Engineer: The surface our nanobody covers on the bacterial toxin HicA is a partly hydrophobic stretch of helix, with the loops and strands beside it.

The target sequence is: MPKLKTLSGSDIIKILAIFGFTIKSQKGSHVKLSRTDGNIEQILTIPHHKELDKGTLKAIFRQASRFISESTLYPHFYSE

The starting binder, numbered sequentially rather than by an antibody scheme, is: EVQLVESGGGLVQAGGSLRLSCVASGITISGDIVAWYRQPPGNERDWVATIFDDSTYYADSVKGRFTVSRDNAKNTLYLQMNSLEPEDTATYYCWDQYYFIWGQGTLVTVSS

Analyst: All structures and binding outcomes here are computer predictions, not measurements. Binder I33 in CDR1 and T50, F52 and Y57 in CDR2 surround target I18. CDR3 residues W95 and Q97 meet target A17, while framework Y37, W47 and D46 together cover target F19, G20 and T36.

Engineer: Binder F52 touches target I18, and Y57 touches I18 and F19. Should F52->W with Y57->S go into affinity maturation?

Analyst: No; the pair seems to undermine predicted binding severely. No reliable pose emerges, so contacts cannot tell us which edit is responsible. The start remains the running best.

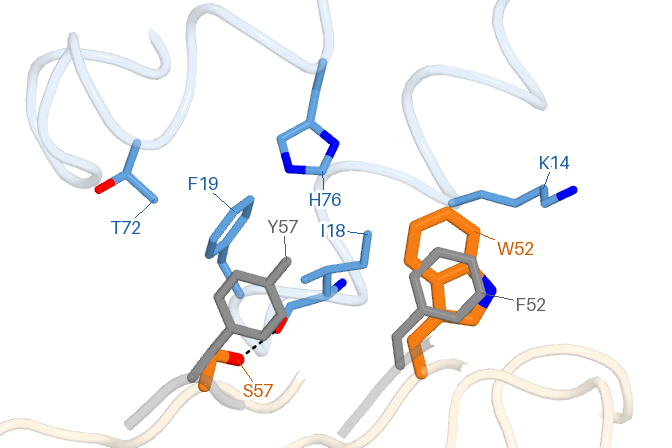
Y57->S and F52->W near target K14, I18 and F19, with old side chains gray, new ones orange and target residues blue. Throughout, dashed lines are the polar contacts of just the one model drawn; some don't hold up in repeat predictions, and the text doesn't count them.

Engineer: Assess whether F52->Y with F100->L gains or loses affinity. Binder F52 rests on target I18, while F100 in CDR3 has no stable contact.

Analyst: It is predicted to gain affinity and becomes the running best. Y52 keeps target I18, L100 makes no lasting contact, and binder Y57 now reaches target T72. Tyrosine probably preserves the ring's fit, but neither edit can be credited alone.

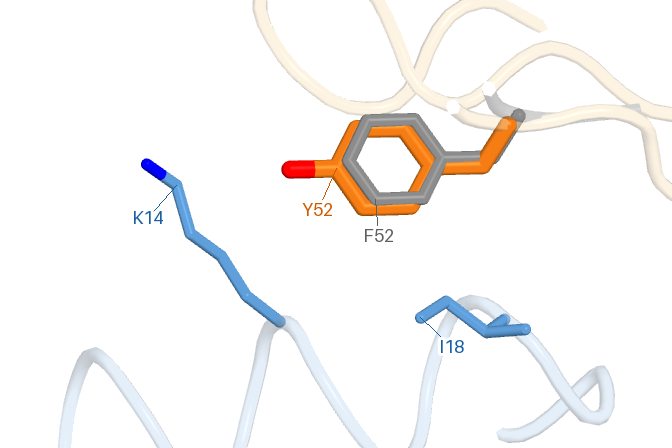
F52->Y beside target K14 and I18.

Engineer: Binder Y98 in CDR3 has no persistent partner on the target. How does Y98->K alter recognition?

Analyst: Predicted recognition improves, and the edit joins the running best. K98 has no persistent partner either, so the contacts leave this gain unexplained.

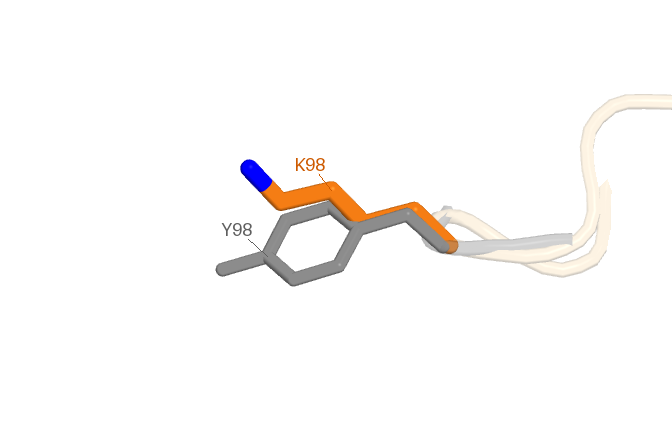
Y98->K, with no target residue near enough to draw.

Engineer: Binder T50 lies against target I18 and hydrogen-bonds to its backbone. Is T50->I expected to keep, gain or lose binding?

Analyst: It is expected to lose a great deal, and the mutant has no dependable pose. Isoleucine removes the hydroxyl and adds bulk, which probably suits a close approach to the backbone poorly.

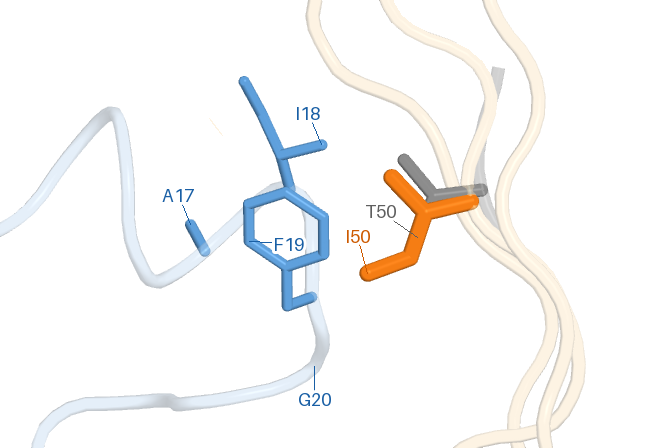
T50->I overlaid on the earlier pose, near target A17, I18 and F19.

Engineer: Binder T50 and Y57 share target I18, and Y57 also covers F19. Tell me whether T50->D with Y57->L binds better or worse than the running best.

Analyst: Far worse, by prediction. The binder takes a different pose, with D50 forming a salt bridge to target R66 and L57 leaning on the same arginine. A charge beside hydrophobic I18 may disfavor the original pose, though the edits are not separated.

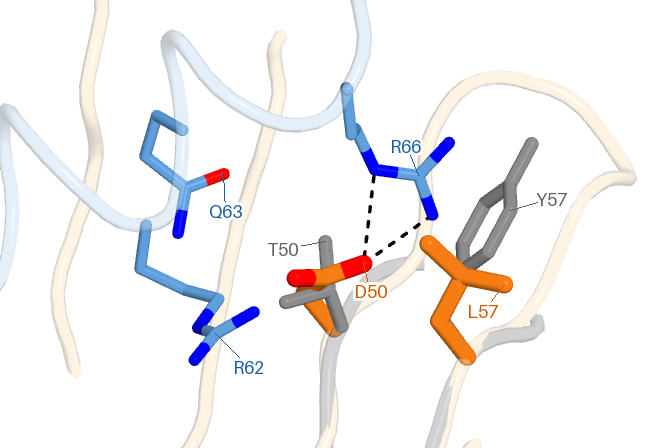
T50->D and Y57->L near target R62, Q63 and R66, with the old binder overlaid on the mutant's pose.

Engineer: Binder I33 touches target K14 and I18, and Y57 touches I18 and F19. How does I33->V with Y57->F compare with the running best in affinity?

Analyst: Its computed affinity matches closely, and it is not carried forward. V33 adds target A17, F57 keeps both partners, and binder D46 loses target T36. Both conservative edits seem to preserve the hydrophobic fit.

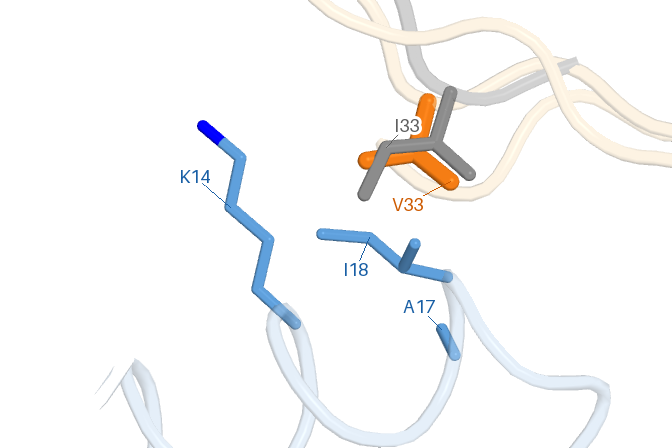
I33->V beside target K14, A17 and I18.

Engineer: Should I33->L, Y57->F and W95->T go forward together? Binder I33 meets target K14 and I18, Y57 meets I18 and F19, and W95 spans A17 and T22.

Analyst: No; they seem to weaken modelled binding greatly. T95 holds nothing consistently, L33 trades target K14 for A17, and F57 adds target H76. Losing tryptophan's broad ring between helix and strand is a plausible cause, although leucine may contribute.

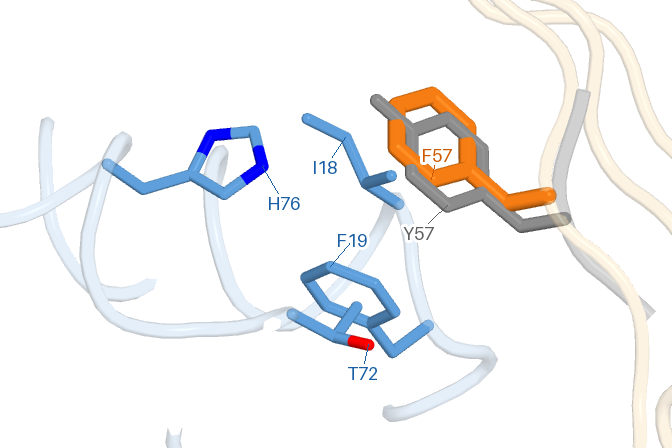
Y57->F among target I18, F19, T72 and H76.

Engineer: Assess T50->L, Y52->Q and Y57->L together. All three old residues touch target I18, with T50 bonding to its backbone.

Analyst: A large loss of affinity is predicted, with no trustworthy pose. Removing two rings and threonine's hydroxyl may dismantle the CDR2 surface around I18.

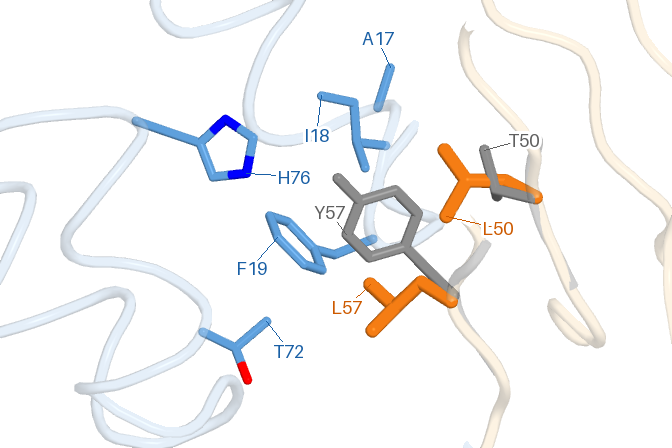
Y57->L and T50->L overlaid on the earlier pose, near target A17, I18 and F19.

Engineer: How do I33->V, D54->G and Y57->N alter recognition? Binder I33 contacts target K14 and I18, Y57 contacts I18 and F19, and D54 in CDR2 has no regular partner.

Analyst: Recognition is predicted to improve, making this the running best. V33 adds target A17, N57 keeps only F19, and G54 stays unengaged. Binder D46 gains a hydrogen bond to the target G38 backbone and touches target D37, despite their like charges. Glycine may let CDR2 settle differently, but no edit is isolated.

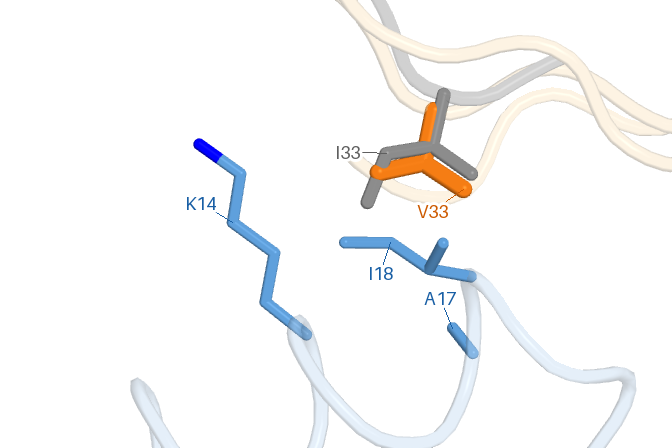
I33->V against target K14, A17 and I18.

Engineer: Binder Y52 now hydrogen-bonds to target K14 and touches I18, N57 touches F19, and Q97 touches K14 and A17. Would Y52->D, N57->L and Q97->W keep, gain or lose binding?

Analyst: They are expected to lose it heavily, and no convincing pose remains. Aspartate might attract target K14, but probably cannot replace a ring against I18. The other edits may also hurt.

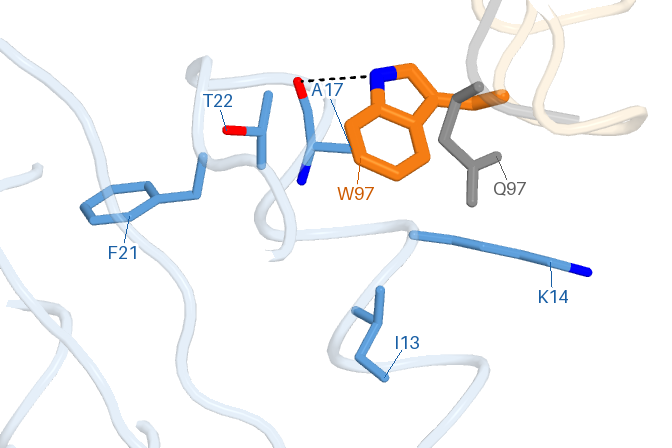
Q97->W near target I13, K14 and A17.

Engineer: Is binding better or worse with T50->W, Y52->F and Q97->W? Binder T50 now touches target I18 without the hydrogen bond, Y52 holds K14 and I18, and Q97 meets K14 and A17.

Analyst: Much worse in the prediction, which cannot place the binder reliably. Two tryptophans may crowd the helix, and phenylalanine lacks the hydroxyl that bonds to K14.

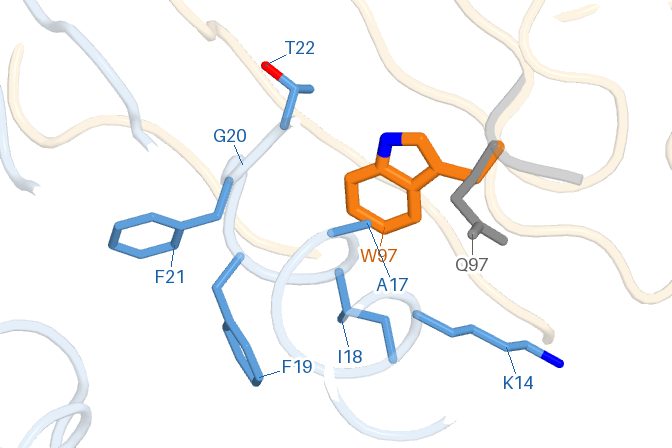
Q97->W overlaid on the earlier pose, near target K14, A17 and T22.

Engineer: How does T50->L alone compare with the running best, where the threonine sits against target I18?

Analyst: Its predicted affinity falls far short, without a credible pose. The running best already lacks threonine's backbone hydrogen bond, so size or shape probably matters here, beyond that bond.

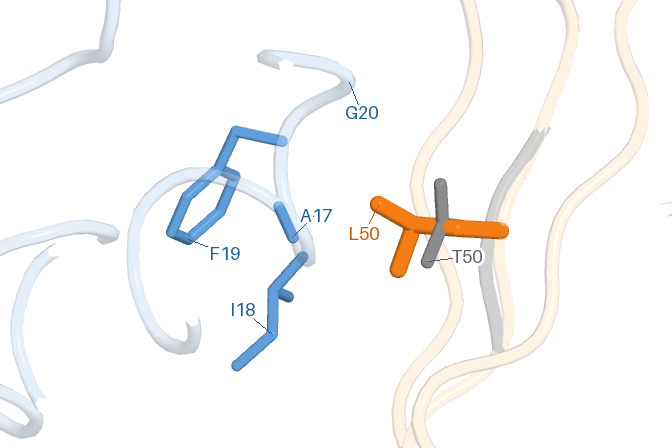
T50->L overlaid on the earlier pose, near target I18, F19 and G20.

Engineer: Binder N57 rests on target F19. Should N57->S go into the maturation round?

Analyst: No; it seems to undermine predicted binding badly. S57 keeps F19 and even hydrogen-bonds to the target I18 backbone, but binder Y37 loses target T22 and binder D46 leaves target D37. The local bond may come at the cost of how the framework sits.

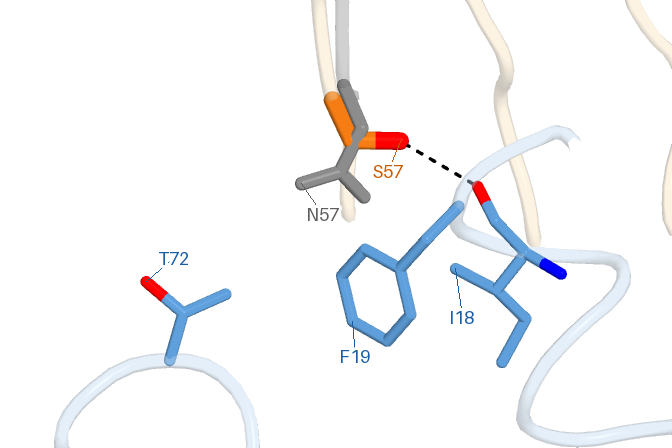
N57->S beside target I18, F19 and T72.

Engineer: Assess V33->M, Y52->W and Q97->E. All three old residues touch target K14, with V33 also on A17 and I18, Y52 on I18, and Q97 on A17.

Analyst: The mutant is predicted to lose much affinity, and its placement is uncertain. Larger side chains at binder positions 33 and 52 may obstruct the helix, outweighing any attraction between glutamate and K14.

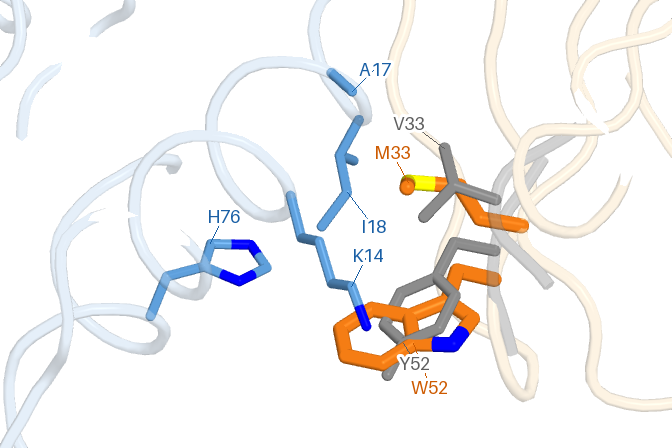
V33->M and Y52->W near target K14, A17 and I18.

Engineer: How do V33->L, Y52->W and Q97->R, replacing that same trio around target K14, A17 and I18, alter recognition?

Analyst: Modelled recognition worsens sharply. L33 and W52 both lose K14, and binder Y37 loses target T22. R97 gains a hydrogen bond to the K14 backbone, and the backbone of binder D60 gains one to target D37. These apparently cannot offset the lost contacts, and arginine may also repel the lysine.

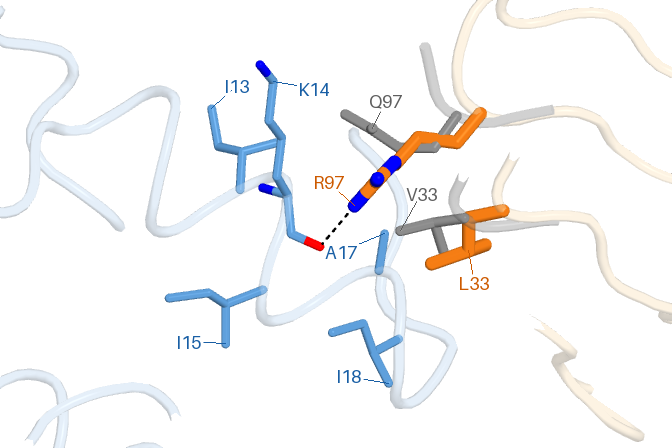
V33->L and Q97->R beside target K14, A17 and I18.

Engineer: Binder Y52 bonds to target K14 and lies against both K14 and I18. Is Y52->N expected to keep, gain or lose binding?

Analyst: It is expected to lose binding. N52 retains I18 but no longer engages K14. This single edit suggests that polarity is not enough without tyrosine's reach and ring.

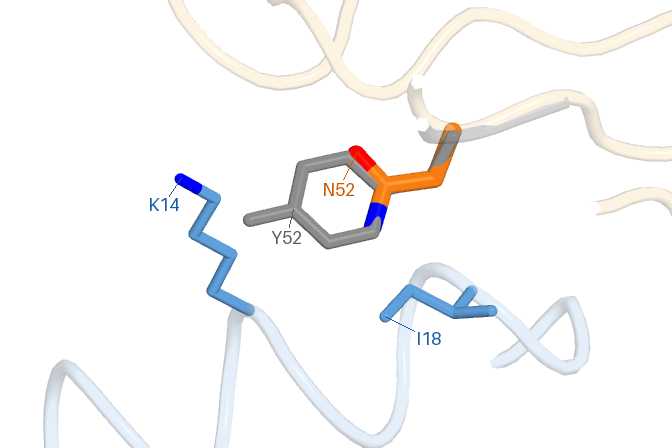
Y52->N beside target K14 and I18.

Engineer: Tell me whether V33->E with Y52->W and Q97->F binds better or worse than the running best. The three old binder residues together cover target K14, A17 and I18.

Analyst: Far worse, as computed, with no settled pose. Burying glutamate against target A17 and I18 is probably costly, and the larger side chains may add crowding.

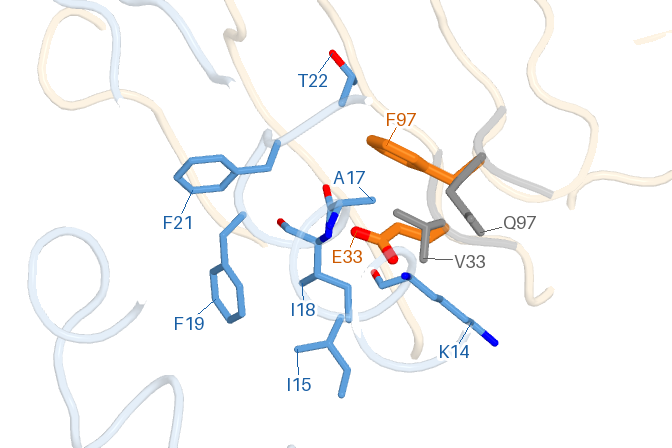
Q97->F and V33->E overlaid on the earlier pose, near target K14, A17 and I18.

Engineer: Binder Y52 holds target K14 and I18, and N57 meets target F19. How does Y52->L with N57->Y compare with the running best?

Analyst: Its predicted affinity falls short. L52 keeps only I18, Y57 covers I18 and F19, and binder D46 loses target D37 and G38. Restoring the ring at 57 apparently does not make up for the missing K14 and loop contacts.

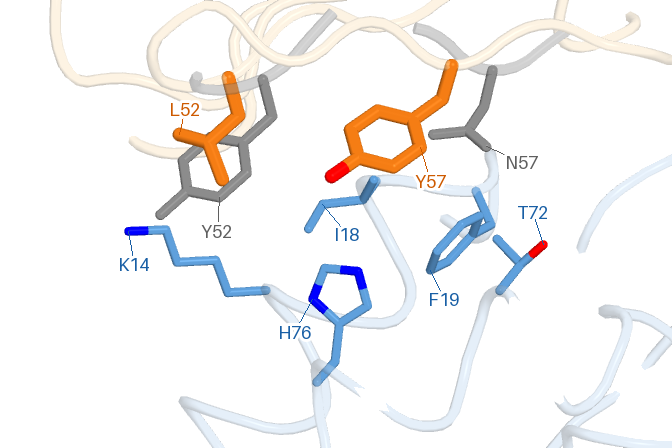
N57->Y and Y52->L near target K14, I18 and F19.

Engineer: Which design comes out best overall?

Analyst: The best carries I33->V, F52->Y, D54->G, Y57->N, Y98->K and F100->L, and is predicted to bind far better than the start, with a confident interface. Its sequence is: EVQLVESGGGLVQAGGSLRLSCVASGITISGDVVAWYRQPPGNERDWVATIYDGSTNYADSVKGRFTVSRDNAKNTLYLQMNSLEPEDTATYYCWDQKYLIWGQGTLVTVSS

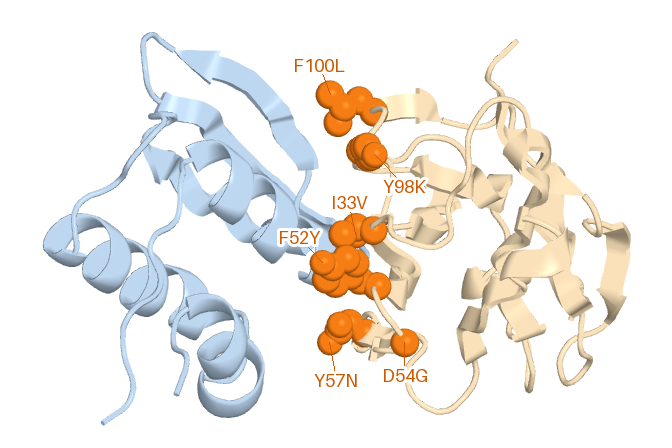
The final complex, with the target pale blue, the binder pale orange and side chains that differ from the start as orange spheres.

Engineer: What does this target want from a binder?

Analyst: The predictions favor a close fit around target K14, A17, I18 and F19: a compact hydrophobic residue at binder position 33, small threonine at 50, and tyrosine at 52 to reach K14. Asparagine suits 57 in the best design, where serine does not. They favor keeping binder W95 and Q97 over target A17, and framework Y37, D46, W47 and S61 against the neighboring strands and loops. They disfavor enlarging 50 or shortening 52, and mutants combining tryptophan at 52 or a ring at 97 with other edits are all predicted to fare badly.